# Reading nanobody mutations against an Hpt domain-containing protein

The target was an Hpt domain-containing protein from Thalassococcus.

Target sequence: MMSGQSTLEEGLSRIRQSFVTRLSGYSVDLLAFLAAPSSIETVDSALFALHKISGSAATLGFSELGMQSKQAEEILREDLTKYAYPSDISVDAVRVVYLTSQEILDASA

Starting nanobody sequence: QVQLQESGGGLVQAGGSLRLSCAASGSTVSGKQMTWYRQAPGKQREWVATMLSNGRTFYASSVEGRFTLSRDNAKNTVYLQMNSLKPEDTAVYYCNLLRGAAGYWGQGTQVTVSS

The two are predicted to dock like this:
Amino acid sequence: MMSGQSTLEEGLSRIRQSFVTRLSGYSVDLLAFLAAPSSIETVDSALFALHKISGSAATLGFSELGMQSKQAEEILREDLTKYAYPSDISVDAVRVVYLTSQEILDASA
Amino acid sequence: QVQLQESGGGLVQAGGSLRLSCAASGSTVSGKQMTWYRQAPGKQREWVATMLSNGRTFYASSVEGRFTLSRDNAKNTVYLQMNSLKPEDTAVYYCNLLRGAAGYWGQGTQVTVSS
Repeated sequence: MMSGQSTLEEGLSRIRQSFVTRLSGYSVDLLAFLAAPSSIETVDSALFALHKISGSAATLGFSELGMQSKQAEEILREDLTKYAYPSDISVDAVRVVYLTSQEILDASA
Repeated sequence: QVQLQESGGGLVQAGGSLRLSCAASGSTVSGKQMTWYRQAPGKQREWVATMLSNGRTFYASSVEGRFTLSRDNAKNTVYLQMNSLKPEDTAVYYCNLLRGAAGYWGQGTQVTVSS
């Protein structure tokens, strides 16, 4: 009988692949924000994407992406509270999340 | 075991230049995403620049045009050339290597820019 270890590895692989598939969609939202950071729509979509990435990436082994996403979400929310618009620092923080996401997506293709 | 060692920091006058090095062991720098961050006292760690696995480079708005990333695969080292330095560039600079899902960090090198 195959061990529970093999079944667990298959389950984790599927969960990671599901996350990578979702990351593709989140990446589109981040790119839209980077192209138009003053839009309420792109800001809201980016915050949602960052929140979802930060909530799951680290536990699935994407610890750097998770840390970057958490920091970007915090910075962007702080800017919106203080200034009602993203600063260059928010845009930069989101950009690094996008870049790391693209590396992960490219490695998974 | 992946290890990164930053070097090249120091004290420099505003308008001056420094070249930081990030030497890796336990992993090649070739084909990896390599990132520089910096952290000033009491502030969050700030992204500075990234070289993607394919060699394309990207820079934070505050440093674009003044900082340049490069890579020497033979020495397994990434460089951050910092020109036209300003007092606000004062920070500890950290190198990060992304291999697959895992990020690896150096201990940092101090850059101090006096006015």

Every structure and every judgment of binding here came from computation, and none was measured by experiment.

## 1. L52Y

Binder L52, in CDR2, rested against target L99 and E103. When L52Y was introduced into the starting design, which served as the baseline, predicted binding declined sharply.

The candidate could not be placed reliably on the target, so there were no new contacts to read. Tyrosine is longer and more rigid than leucine, and its ring may not have fitted against this helix.

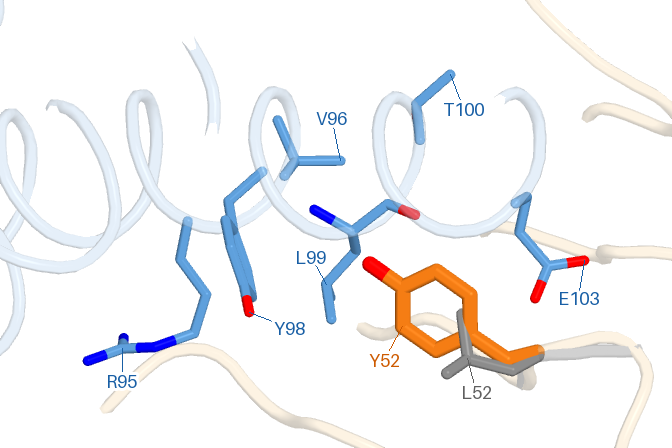
L52Y overlaid on the baseline pose near target L99, T100 and E103, with the old side chain in gray, the new one in orange and target residues in blue. Throughout, dashed lines are the polar contacts of just the one model drawn; the text counts only contacts that most of the models share.

## 2. S53R

Binder S53, also in CDR2, hydrogen-bonded to target E103 through both its backbone and its side chain. The binder bearing S53R was predicted to engage the target far less tightly than the baseline did.

No dependable pose emerged. Arginine can pair with glutamate, but its charge sits at the end of a long chain, which probably could not reproduce serine's close-range bonding.

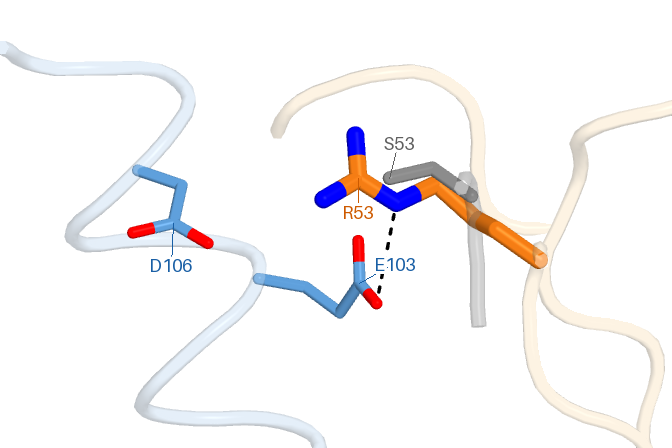
S53R shown with target E103 and D106.

## 3. L52H+F58H

Both of these binder CDR2 residues lay against target L99, and L52 also reached target E103. What L52H+F58H produced was much weaker predicted binding than the baseline's.

Where this candidate would sit was uncertain. Polar histidines were plausibly poor partners for a leucine, although the loss could not be assigned to either mutation alone.

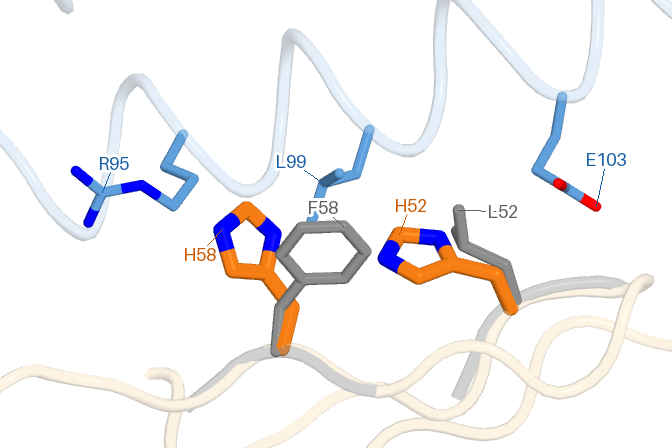
L52H+F58H overlaid on the baseline pose beside target R95, L99 and E103.

## 4. S53T+N96S

Binder S53 hydrogen-bonded to target E103, while binder N96, in CDR3, did the same with target E64. In the predictions, the binder bearing S53T+N96S underperformed the baseline by a wide margin.

The modelled complex was too doubtful to interpret. Threonine adds a branching methyl group and serine has less reach than asparagine, so either mutation might have disturbed a bond to a glutamate. Even conservative changes can matter when a contact depends on distance and angle.

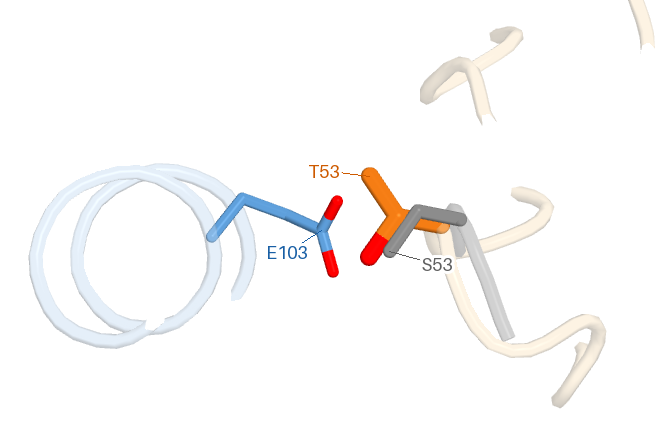
S53T overlaid on the baseline pose next to target E103.

## 5. L98G

Binder L98, in CDR3, leaned on target E64. When L98G was introduced into the baseline, computed binding declined.

The candidate had no well-defined position on the target. Removing the side chain likely left a gap beside the glutamate, whose carbon stem offers a packing surface, and may also have loosened the loop.

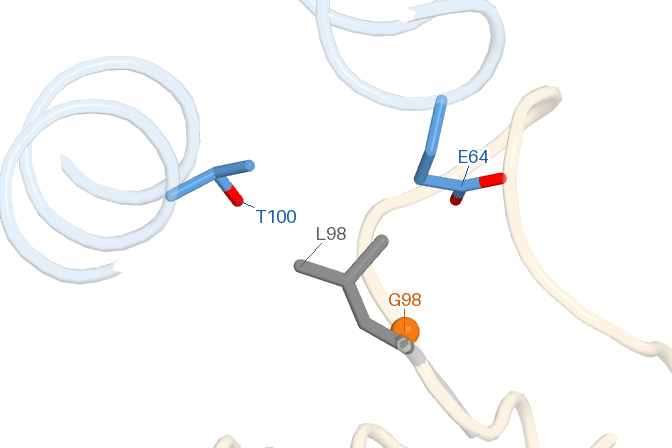
L98G overlaid on the baseline pose with target E64 and T100.

## 6. A101G

Binder A101, in CDR3, touched F62 in a target loop. The binder bearing A101G was predicted to engage the target far more tightly than the baseline did, and it became the new baseline.

Binder G101 now formed backbone-to-backbone hydrogen bonds with target S63 and E64, where that loop gives way to a helix. Elsewhere, binder T50 lost its contact with target L99. Glycine has no methyl group and allows backbone angles that alanine disfavors, which probably let the main chain approach closely enough to bond.

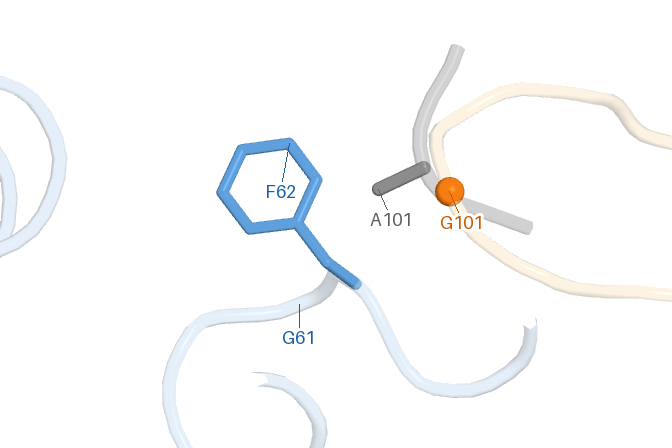
A101G shown with target G61 and F62.

## 7. G101F

In the new baseline, binder G101 held the backbone of target S63 and E64. G101F produced weaker predicted binding.

The nanobody adopted a different pose, with F101 against target M67 in place of the backbone bonds. An aromatic ring is a reasonable partner for methionine, but that contact apparently did not repay the loss of the close main-chain fit.

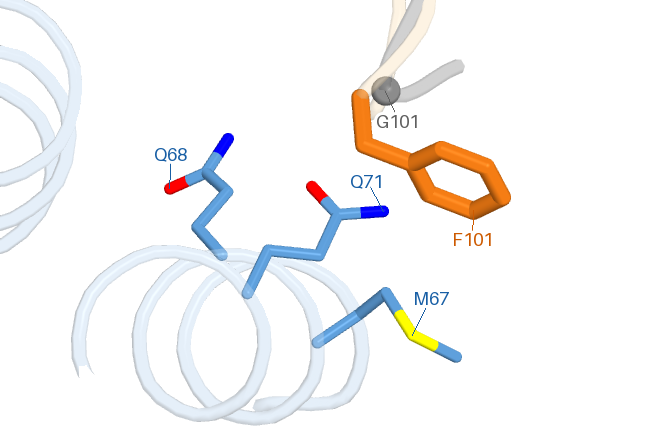
G101F near target M67, Q68 and Q71, with the baseline binder overlaid on the candidate's pose.

## 8. L98I+G101P

Binder L98 lay against target E64, and binder G101 bonded to the backbone of target S63 and E64. The binder bearing L98I+G101P fell far short of the baseline in computed binding.

The pose changed here too. Binder I98 kept no consistent contact, and P101 only grazed target Q71. Proline restricts the backbone and lacks an amide hydrogen, while isoleucine branches close to the main chain. Either could have distorted CDR3.

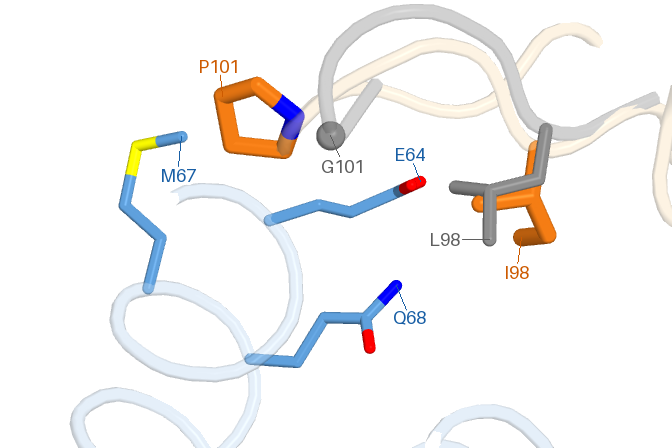
L98I+G101P near target E64, M67 and Q68, with the baseline binder overlaid on the candidate's pose.

## 9. L52Y

Binder L52 still touched target L99 and E103 in the baseline carrying A101G. When L52Y was introduced into this background, predicted binding dropped steeply.

As before, no trustworthy pose was found. The improved CDR3 did not rescue the mutation, which was consistent with a local shortage of room around CDR2.

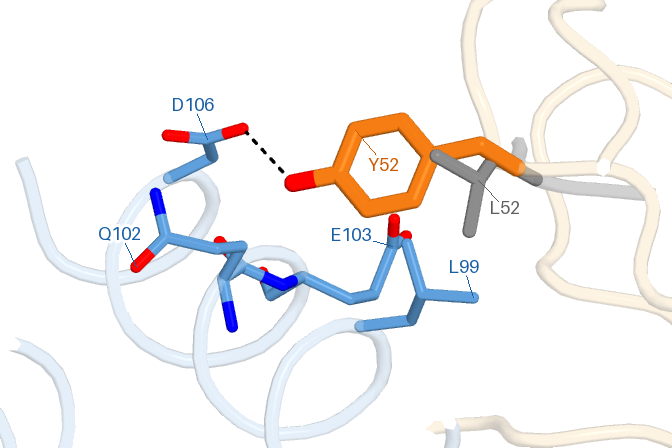
L52Y shown with target L99, Q102, E103 and D106.

## 10. Q33R+G103S

Binder Q33, in CDR1, hydrogen-bonded to target T100, and binder G103, in CDR3, lightly brushed target S63 and E64. The binder bearing Q33R+G103S was expected to hold the target much less tightly than the baseline did.

Its placement was unresolved. Arginine may have been too long to preserve the bond to threonine, or serine may have crowded the CDR3 contact. This pair could not distinguish the two explanations.

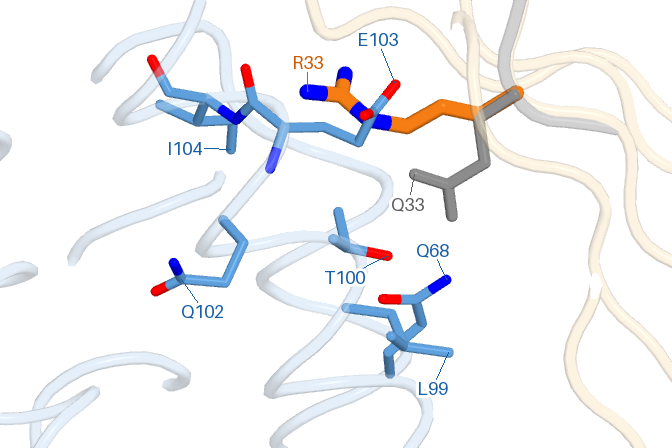
Q33R overlaid on the baseline pose among target Q68, L99, T100 and E103.

## 11. S53F+G101Y

Binder S53 bonded to target E103, and binder G101 to target S63 and E64. What S53F+G101Y produced was a large loss of predicted binding relative to the baseline.

No credible arrangement of the complex emerged. Small hydrogen-bonding residues had become bulky aromatics in separate loops, so the fit may have suffered at either site or both.

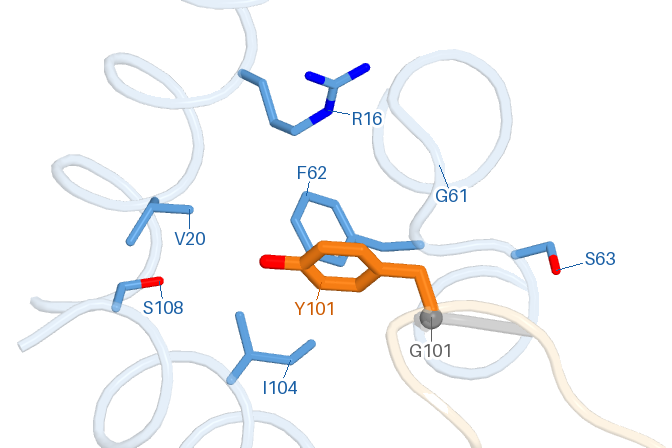
G101Y overlaid on the baseline pose near target R16, G61, F62 and S63.

## 12. G103D

Binder G103 made only glancing contact with target S63 and E64. The binder bearing G103D greatly underperformed the baseline in the predictions.

The new contacts could not be established. Aspartate would have brought a negative charge near target E64, but simply adding a side chain may have been enough to crowd the site or reshape the loop.

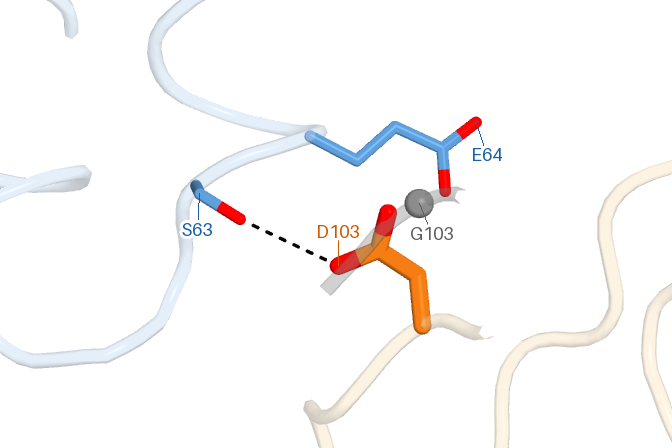
G103D shown with target S63 and E64.

## 13. L52P

Binder L52 sat against target L99 and E103. When L52P was introduced into the baseline, predicted binding improved, and A101G+L52P was carried forward.

P52 itself only skimmed those residues, and the gains appeared elsewhere. Binder Q33 and L98 now pressed against target E103, and binder T50 regained target L99. The compact proline ring may have steadied CDR2 and let neighboring residues settle closer, whereas a bulky tyrosine may have held them away.

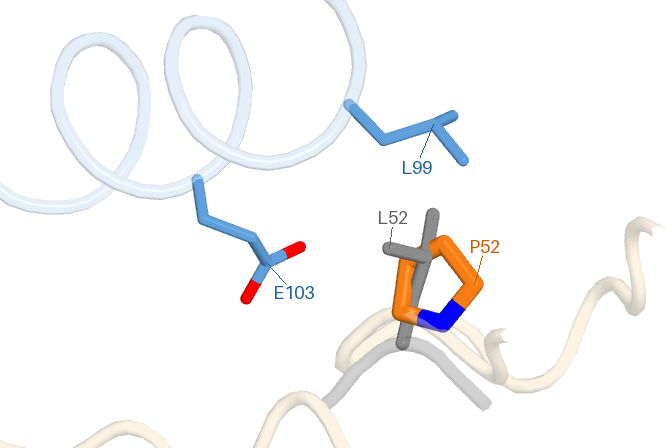
L52P shown with target L99 and E103.

## 14. Q33V+P52A

Binder Q33 now bonded to target T100 and touched target E103, while binder P52 just reached target L99 and E103. The binder bearing Q33V+P52A was modelled as engaging the target far less tightly than the baseline did.

The calculation gave no reliable pose. Valine's side chain cannot make glutamine's hydrogen bond, and alanine lacks proline's backbone restraint, so either loss might have contributed.

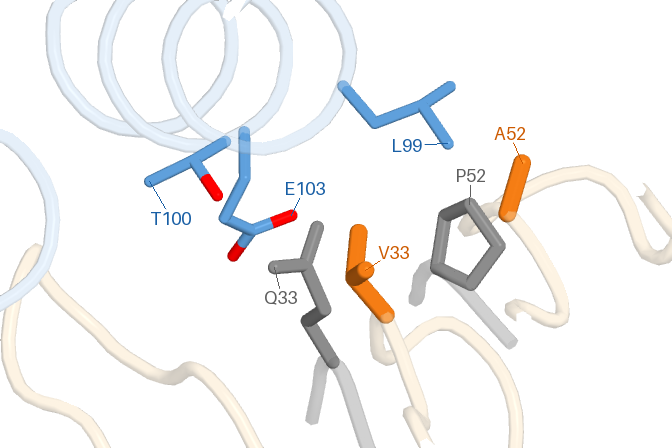
Q33V+P52A shown with target L99, T100 and E103.

## 15. F58W

The ring of binder F58 rested on target L99. F58W produced essentially unaltered predicted binding, and the baseline kept its phenylalanine.

W58 retained the contact and extended it to target R95. The site seemed to have room for a larger aromatic, but the contacts did not explain why the added packing brought no benefit.

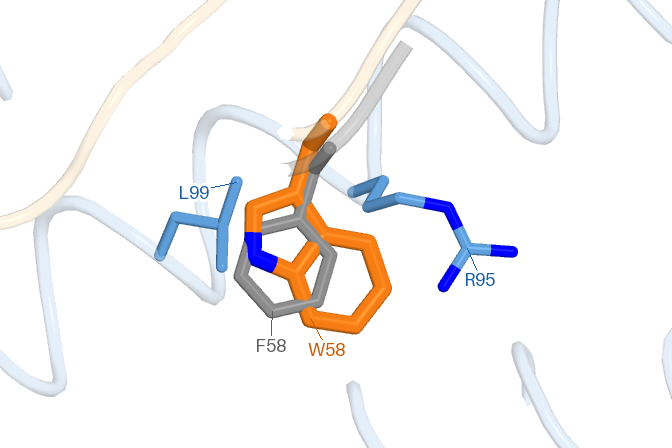
F58W shown with target R95 and L99.

## 16. G100A

Binder G100, in CDR3, had only a faint contact with target G61. In computed binding, the binder bearing G100A performed like the baseline, and the mutation was not kept.

A100 made the same marginal contact. Unlike neighboring binder position 101, this position probably lay at the rim of the interface, where a methyl group made little difference.

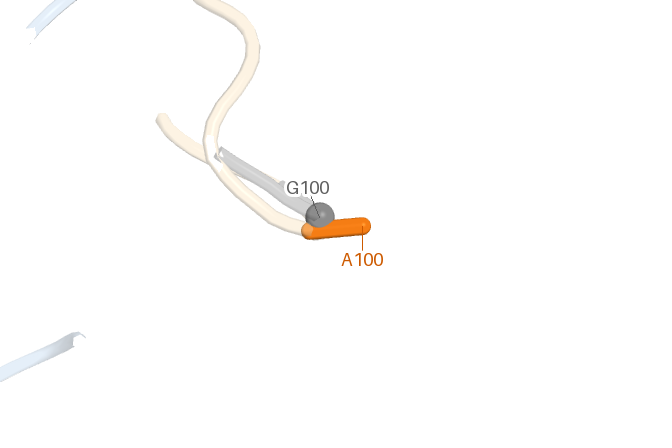
G100A, with no target residue near enough to be drawn.

## 17. G103Y

Binder G103 lay just within reach of target S63 and E64. When G103Y was introduced into the baseline, expected binding fell sharply.

The candidate could not be positioned with any certainty. Neutral tyrosine had now fared badly, as had aspartate and the pair containing serine. That pattern suggested a need for glycine's small size or flexibility, beyond any charge repulsion.

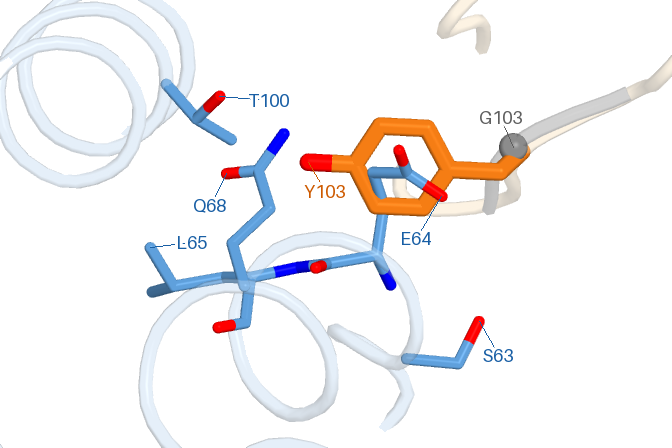
G103Y overlaid on the baseline pose near target S63, E64, L65 and Q68.

## 18. L98M+G100N

Binder L98 touched target E64 and E103, and binder G100 grazed target G61. What L98M+G100N produced was tighter predicted binding, and both mutations joined the baseline.

M98 kept leucine's contacts and added target T100, while N100 lightly touched target R16 and G61. Binder G103 gained a backbone hydrogen bond to target S63, and binder S61 lost its packing against target D88. Flexible, unbranched methionine may have fitted better between the target helices, or asparagine may have adjusted the loop. Neither mutation was tried alone, so the credit belonged to the pair.

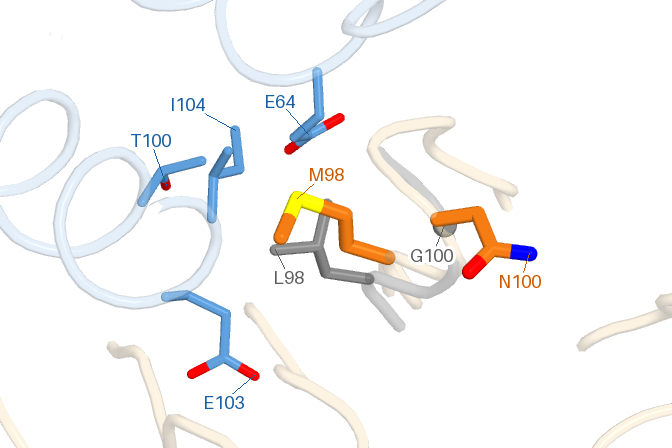
L98M+G100N shown with target E64, T100, E103 and I104.

## The final design and what the target wants

The best design overall was L52P+L98M+G100N+A101G. It was predicted to bind far better than the starting nanobody, and its interface was modelled with confidence.

Final sequence: QVQLQESGGGLVQAGGSLRLSCAASGSTVSGKQMTWYRQAPGKQREWVATMPSNGRTFYASSVEGRFTLSRDNAKNTVYLQMNSLKPEDTAVYYCNLMRNGAGYWGQGTQVTVSS

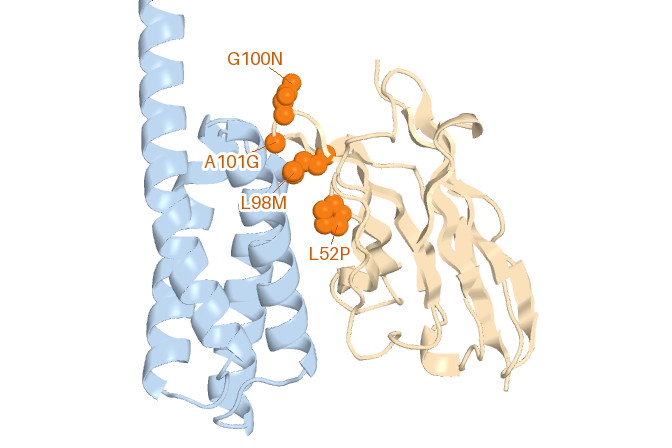
The whole final complex, with the target in pale blue, the binder in pale orange and the side chains that differ from the start as orange spheres.

Part of the modelled interface came from framework residues that were never mutated, so their preferences remained untested. Binder W47 covered target D92, R95, V96 and L99, and binder Y37 and W105 lay against target M67. Hydrogen bonds joined binder Y37 to target E64 and Q68, binder Q44 and R45 to target Q71, and binder S61 to target D92.

Around target L99, T100 and E103, the predictions favored compact proline at binder position 52 and a large, mostly nonpolar aromatic at 58, where phenylalanine and tryptophan did about equally well. They also favored keeping the hydrogen bonds of binder S53 and Q33, although Q33 was only changed in pairs. The choices to avoid were tyrosine at 52 and arginine at 53.

Around target S63 and E64, the predictions favored a CDR3 that could bring its backbone close, with glycine at binder positions 101 and 103 and N96 retained as a hydrogen-bonding partner. Binder position 98 was best served by a sizable hydrophobic side chain, leucine or, alongside N100, methionine, while position 100 appeared more permissive. The predictions argued against stripping the side chain from 98 and, most consistently, against adding one at 101 or 103.